# Changing a minibinder against a DUF6673 domain-containing protein

The target is a DUF6673 domain-containing protein from Thomasclavelia.

Target sequence: MSQRKWEYNGLEFEADFEDVNFLENYSKAMHKLSNSCKTMPKDGTDLERIKTLCNYYYEFFDDVFGTGTSITLFENKHNLRLYEEAFISLVNLNETANEQMLARRMSLQPKNRAQRRKNYQ

Starting binder sequence: MREIIKEVLLLFIEWLYEFIIDNKKRMEENDDEGSDEDAELQDTLIVARTRMIKAYKRVEKNE

Computed backbone of the complex, before any changes:
Amino acid sequence: MSQRKWEYNGLEFEADFEDVNFLENYSKAMHKLSNSCKTMPKDGTDLERIKTLCNYYYEFFDDVFGTGTSITLFENKHNLRLYEEAFISLVNLNETANEQMLARRMSLQPKNRAQRRKNYQ
Amino acid sequence: MREIIKEVLLLFIEWLYEFIIDNKKRMEENDDEGSDEDAELQDTLIVARTRMIKAYKRVEKNE
Repeated sequence: MSQRKWEYNGLEFEADFEDVNFLENYSKAMHKLSNSCKTMPKDGTDLERIKTLCNYYYEFFDDVFGTGTSITLFENKHNLRLYEEAFISLVNLNETANEQMLARRMSLQPKNRAQRRKNYQ
Repeated sequence: MREIIKEVLLLFIEWLYEFIIDNKKRMEENDDEGSDEDAELQDTLIVARTRMIKAYKRVEKNE
């Protein structure tokens, strides 16, 4: 199933994991998120660090889908569950798209069960 | 792409673990004043970390 949209909480956003422009935005956003998490101060209260992590998620979704995305999704709430669920949903969509592409390739090679077990890339 | 996604997921898993530990220590030290909010946060953190681990394993398995 070729997925071109990310549907979350009744909202739809363009998310085509076969599109070069989308993949570039998604990759850049993911690298920025990684760098932010690596440099997050470990000192401070739990609440302060959770708020900081929420802000990293806020920027991530705006980076991927455009300015205004995070206000639409989260309404500036500092609720870690909302951000985590949305992030995981998007990552799972990416993996679902990858699995469907792999399944199409495997259906074109019906005699190669060993290849399925060795296809780790 | 998968490598950066796995890196981000591991960073979140590590941060959530630290938040879980810190919140548990705070709950034990503060004699449960405001404990309903702390218990709710603890559950939220544990569920989030479990979900991140599941997502990580899925990405890893599909490599």

Every structure and binding outcome here comes from computer prediction, and none has been measured.

## Design 1: A48K/R58H

Problem: Does A48K/R58H, in the binder's second helix, weaken or strengthen its predicted grip on the target?

Solution: It weakens it greatly. In the starting binder, our reference, A48 rests against target E84, while R58 hydrogen-bonds to target N92 and T96 and forms a salt bridge with E99. Histidine is shorter and mostly uncharged, so it may not sustain that network. However, the new complex cannot be modelled reliably, and neither change can be singled out. Both are dropped.

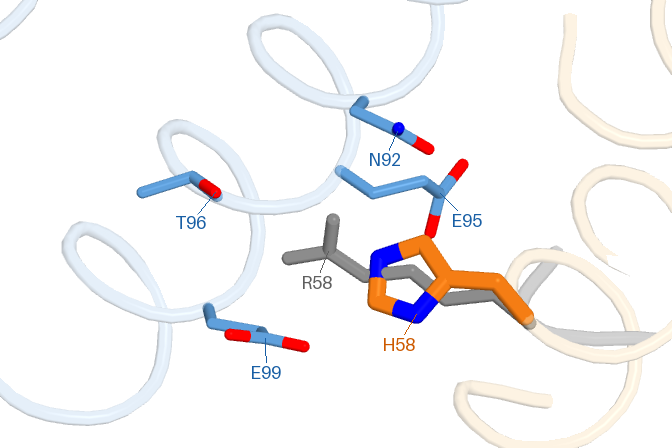
R58H near target N92, E95, T96 and E99, with the old side chain gray, the new one orange and target residues blue. Each close-up shows one of several predicted models, with close polar atoms joined by dashes; the discussion ignores those that don't recur across predictions.

## Design 2: R51E

Problem: Is predicted binding worse or better with R51E, in the second helix?

Solution: Neither; it is about the same. Binder R51 forms a salt bridge with target E85, whereas glutamate only grazes target I88. Reversing the charge costs little, which suggests that this bridge is dispensable. The reference keeps R51.

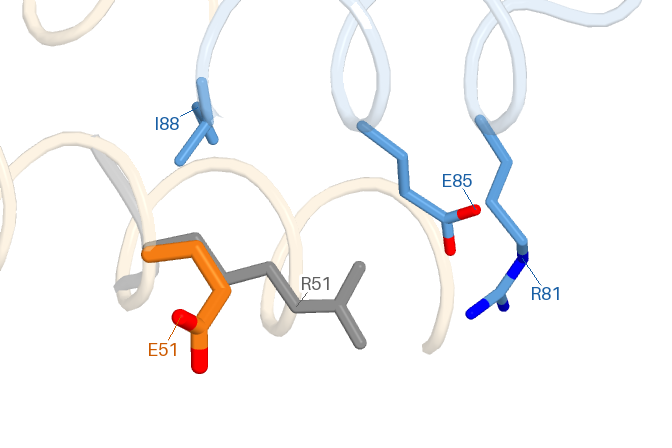
R51E beside target R81, E85 and I88.

## Design 3: R2Y

Problem: What does R2Y, at the start of the first helix, do to predicted affinity?

Solution: It leaves it essentially unchanged. The binder trades a salt bridge with target E95 for a hydrogen bond to N98, and its I5 loses touch with target Y26. One polar contact may simply substitute for another. R2 stays.

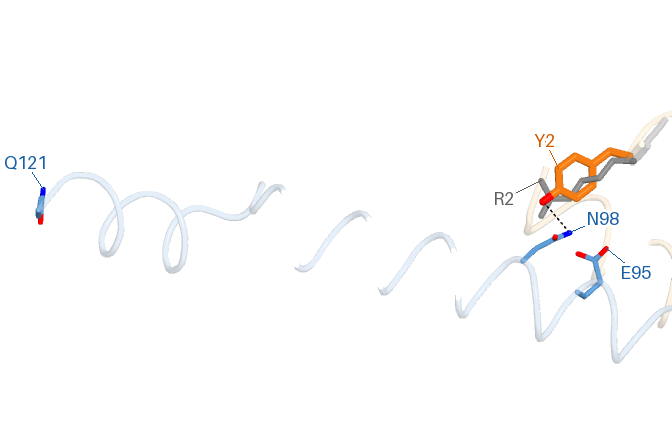
R2Y with target E95, N98 and Q121.

## Design 4: M1R/E7N

Problem: After M1R/E7N, is the binder predicted to attach better than before?

Solution: No, it attaches less well. The binder's N-terminal M1 lies against target Y26 and S27, but arginine only brushes S27. In the first helix, E7 hydrogen-bonds to target S34 and pairs with K38, while the shorter, neutral asparagine holds no lasting contact. Binder W15 also loses its hydrogen bond to the backbone of target C37. Either change could be responsible, and both are discarded.

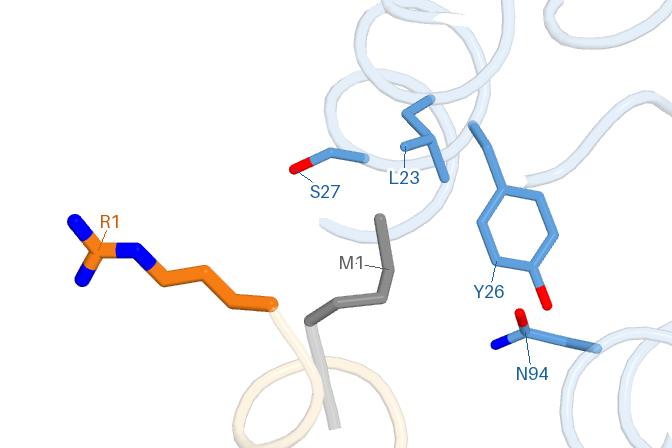
M1R near target L23, Y26, S27 and N94.

## Design 5: D22S

Problem: Does D22S, in the first helix, loosen or tighten the modelled grip?

Solution: Neither, the grip is essentially unchanged. Binder D22 forms a salt bridge with target R49 but sits close to the like-charged D46. Serine gives up the bridge and hydrogen-bonds to D46 instead, so a lost attraction may balance a relieved repulsion. The reference is unchanged.

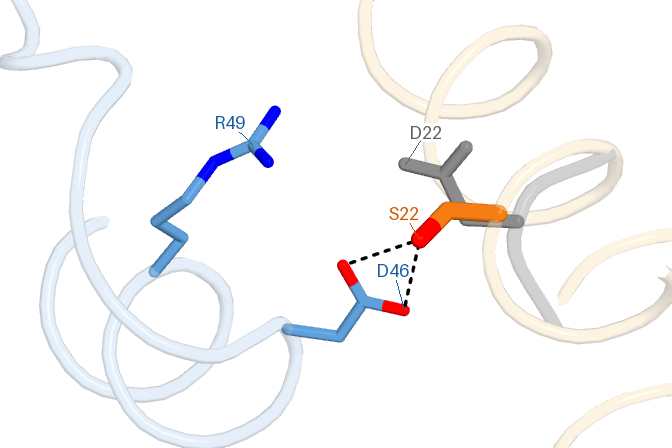
D22S alongside target D46 and R49.

## Design 6: F12L

Problem: Is computed binding worse or better with F12L, midway along the first helix?

Solution: Better. Binder F12 sits in a hydrophobic patch formed by target L33, C37, L53, Y57 and F87, and leucine keeps these contacts except L33. Nearby, binder W15 gains contact with target L53 but loses its hydrogen bond to the C37 backbone. The smaller, more flexible side chain may let the helix settle more comfortably. This design becomes the reference.

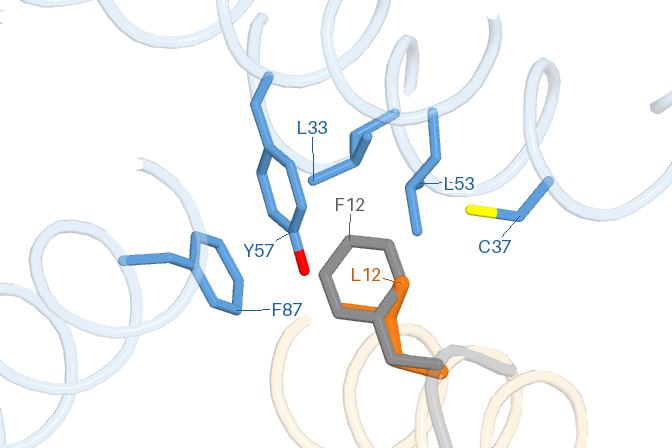
F12L among target L33, C37, L53, Y57 and F87.

## Design 7: R51K

Problem: What does R51K do to expected affinity for the target?

Solution: It leaves it about where it was. Lysine preserves the positive charge and the salt bridge to target E85. Since glutamate is also tolerated here, binder position 51 seems fairly indifferent to charge. R51 remains.

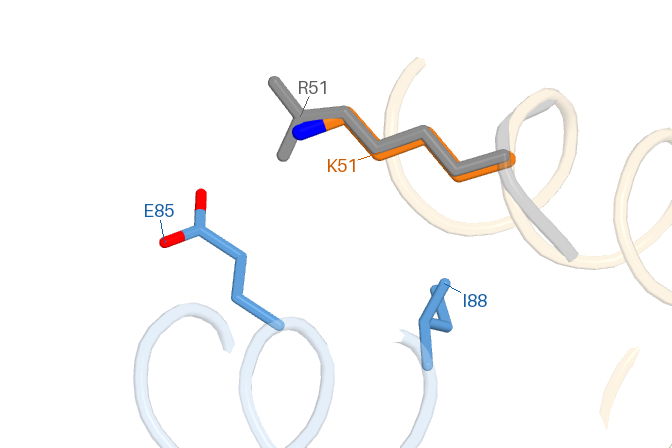
R51K next to target E85 and I88.

## Design 8: A55E

Problem: With A55E in its second helix, is the binder expected to attach better?

Solution: No, about as before. Binder A55 hardly reaches target N92, while glutamate lies against V91 and N92 and hydrogen-bonds to the latter. The cost of partly burying a charge may offset these new contacts. The change is not kept.

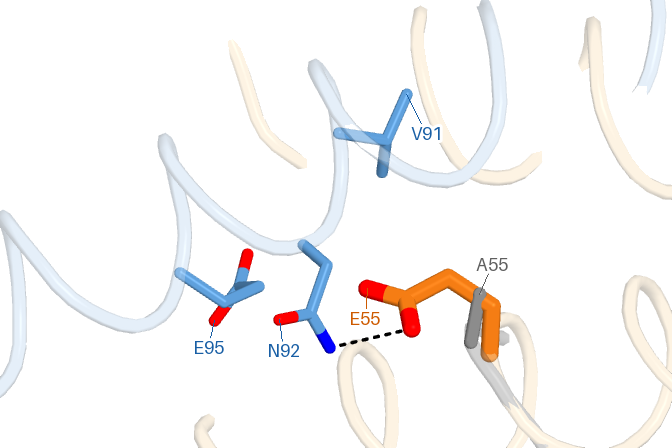
A55E facing target V91, N92 and E95.

## Design 9: V8Y

Problem: Does V8Y, in the first helix, weaken or strengthen the predicted hold on the target?

Solution: Neither, the hold is much the same. Binder V8 nestles among target M30, L33, S34 and F87. Tyrosine keeps these neighbours, reaches C37 and hydrogen-bonds to Y57. Meanwhile, binder E7 and L11 lose their interactions with target S34, so making room for the ring may cancel its benefit. V8 stays.

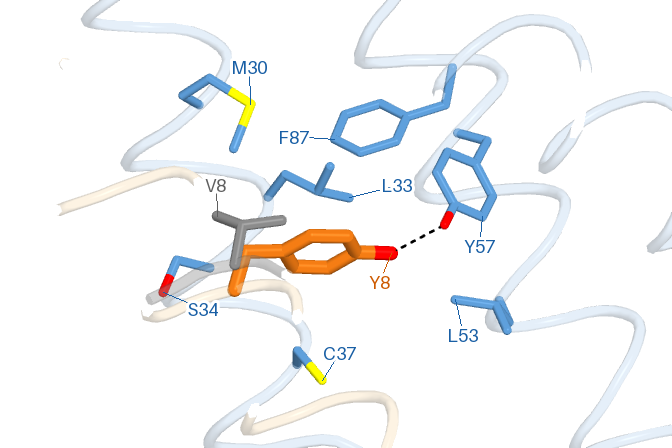
V8Y surrounded by target M30, L33, S34, C37, L53, Y57 and F87.

## Design 10: V8W/L45E

Problem: Is modelled binding worse or better with V8W/L45E, a change in each helix?

Solution: Far worse. Binder V8 occupies the hydrophobic patch, and L45 only skims target L80. Tryptophan may be too bulky even where tyrosine fits, or glutamate may disturb the second helix's surroundings. No dependable bound structure emerges to distinguish these possibilities. Neither change is carried forward.

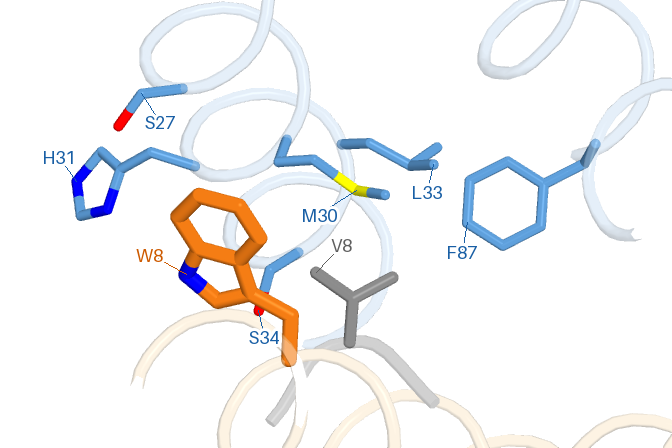
V8W near target M30, L33, S34 and F87.

## Design 11: A48Q

Problem: What does A48Q, in the second helix, do to predicted affinity?

Solution: It raises it. In the reference, binder A48 makes only glancing contact with target E84 and I88. Glutamine extends far enough to rest against R81 and E84. A longer, polar but neutral side chain plausibly suits a surface that carries both charges. The reference now includes F12L/A48Q.

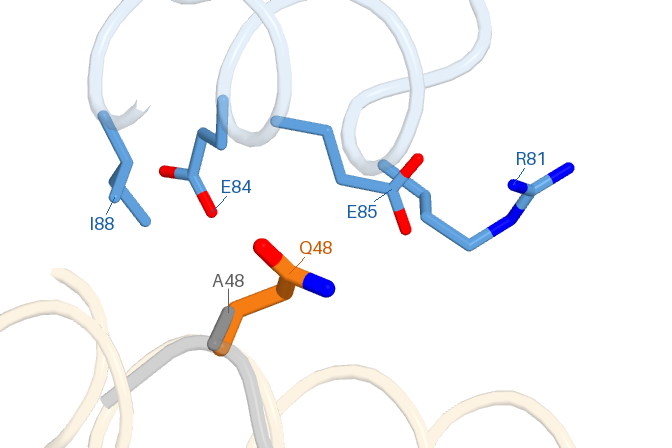
A48Q with target R81, E84, E85 and I88.

## Design 12: R49H

Problem: After R49H, in the binder's second helix, is attachment predicted to improve?

Solution: No, it is about as before. Neither arginine nor histidine at this binder position keeps in contact with the target, which probably explains the tolerance. Binder E7 comes to lie against target K38, with no evident benefit. The reference stands.

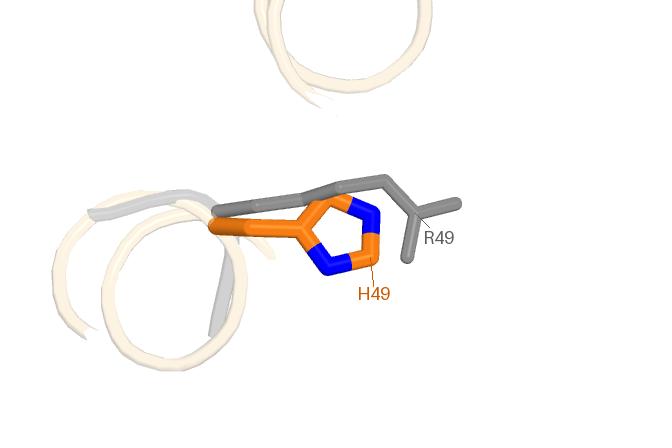
R49H on the binder, with no target residue close enough to be drawn.

## Design 13: M1L/I4V

Problem: Does M1L/I4V, at the binder's N-terminal end, weaken or strengthen the computed grip?

Solution: It weakens it. In this reference, binder M1 touches target L23, Y26 and S27, and the shorter leucine no longer reaches L23. Valine at position 4 keeps isoleucine's contacts with target M30 and H31. The lost reach is a possible cause, though this pair alone cannot establish it. Both changes are dropped.

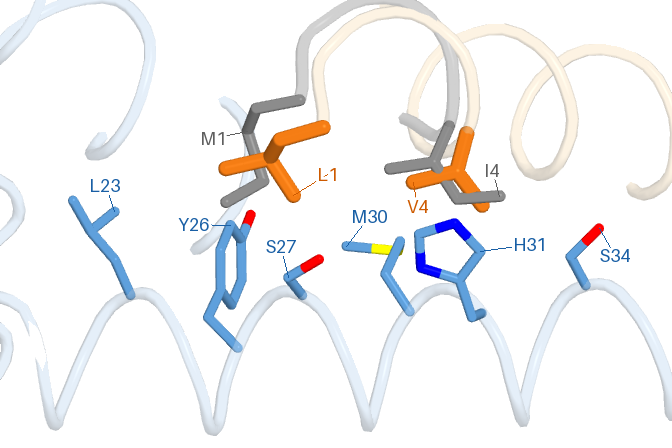
M1L/I4V beside target L23, Y26, S27, M30, H31 and S34.

## Design 14: D32G/A55L

Problem: Is predicted binding worse or better with D32G/A55L?

Solution: Better. Binder position 32, in the loop between the helices, has no lasting target contact as aspartate or glycine. A55 has none in this reference either, but leucine lies against target I88, V91 and N92, and binder R51 now touches I88 too. Covering this largely nonpolar surface without adding charge is a plausible explanation, although glycine could also help by easing the loop. Both changes join the reference.

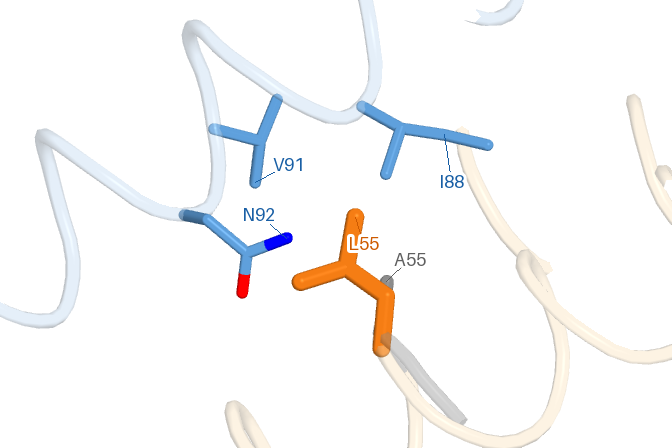
A55L against target I88, V91 and N92.

## Design 15: I4V

Problem: What does I4V on its own do to modelled affinity?

Solution: It leaves it essentially unchanged. Valine is a little smaller than isoleucine but still meets target M30 and H31. This points to M1L as the likelier cause of the loss in design 13, although the reference has since changed. I4 is retained.

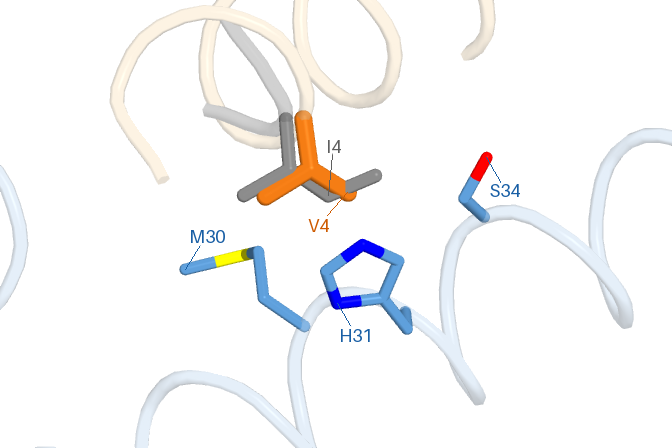
I4V near target M30, H31 and S34.

## Design 16: L16R

Problem: After L16R, in the first helix, is the binder expected to attach better than before?

Solution: No, it attaches far less well. Binder L16 rests against target E84. Arginine forms a salt bridge with E84 and touches L80, but binder Q48 loses its own contact with E84. The long, charged side chain may crowd this spot, or be costly to bury where leucine sat. The reference keeps L16.

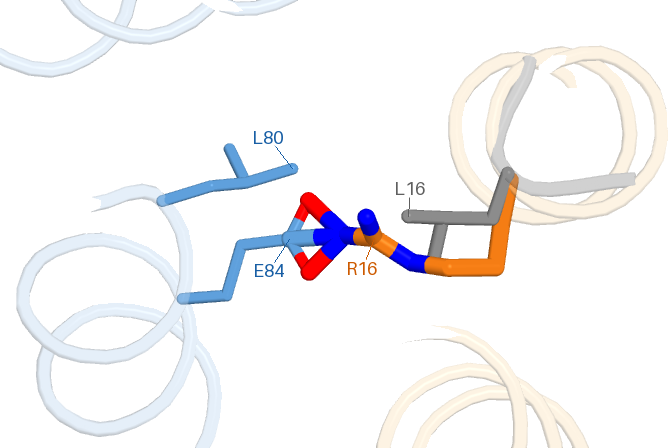
L16R with target L80 and E84.

## Design 17: Q48K

Problem: Does Q48K weaken or strengthen the binder's predicted grip?

Solution: It weakens it greatly. Like glutamine, lysine lies against target E84, and it adds a salt bridge. Yet binder L16 loses contact with E84, W15 loses its hydrogen bond to the target C37 backbone, and F19 leaves target L53. Lysine may unsettle the fit of the first helix, and its charge may be unwelcome near target R81. A48K could therefore have contributed to the loss in design 1. Q48 stays.

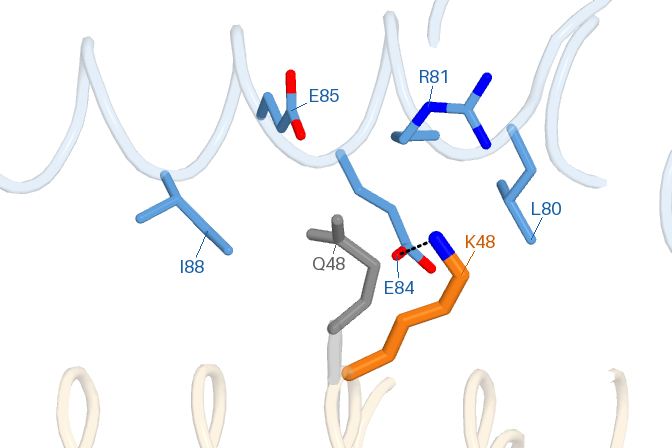
Q48K among target L80, R81, E84, E85 and I88.

## The resulting binder

The best overall is design 14, which carries F12L/D32G/A48Q/A55L. It is predicted to bind far better than the starting binder, and its interface is modelled with confidence.

Final binder sequence: MREIIKEVLLLLIEWLYEFIIDNKKRMEENDGEGSDEDAELQDTLIVQRTRMIKLYKRVEKNE

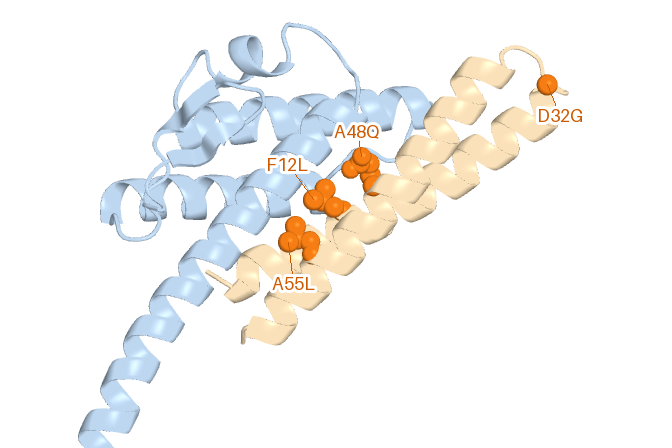
The whole final complex, with the target pale blue, the binder pale orange and side chains that differ from the start as orange spheres.

## What this target wants from a binder

The predictions favor a hydrophobic face on the first helix. Binder I4, I5, V8, L11, L12, W15 and F19 cover the target from M30 through C37 and M40 to I50, L53, Y57 and F87. Fit appears to matter more than size: leucine is preferred to phenylalanine at position 12, and tyrosine adds nothing at position 8. At the N-terminal end, the models support keeping M1 and, less certainly, E7, which pairs with target K38.

On the second helix, the predictions favor neutral, polar glutamine at position 48. They also favor leucine at 55, beside M52 and over target I88 and V91, though it is only tested together with D32G. Binder R58 and N62 form a polar network with target N92, E95, T96 and E99 that seems worth preserving, although its contribution is never isolated. Binder positions 2, 4, 22, 49 and 51 tolerate the single changes tried.

The clearest thing to avoid is a positive charge at binder position 16 or 48. Each forms a salt bridge with target E84, yet predicted binding falls sharply. The models also disfavor V8W/L45E as a pair. Around E84, they favor uncharged side chains that leave their neighbours' contacts intact.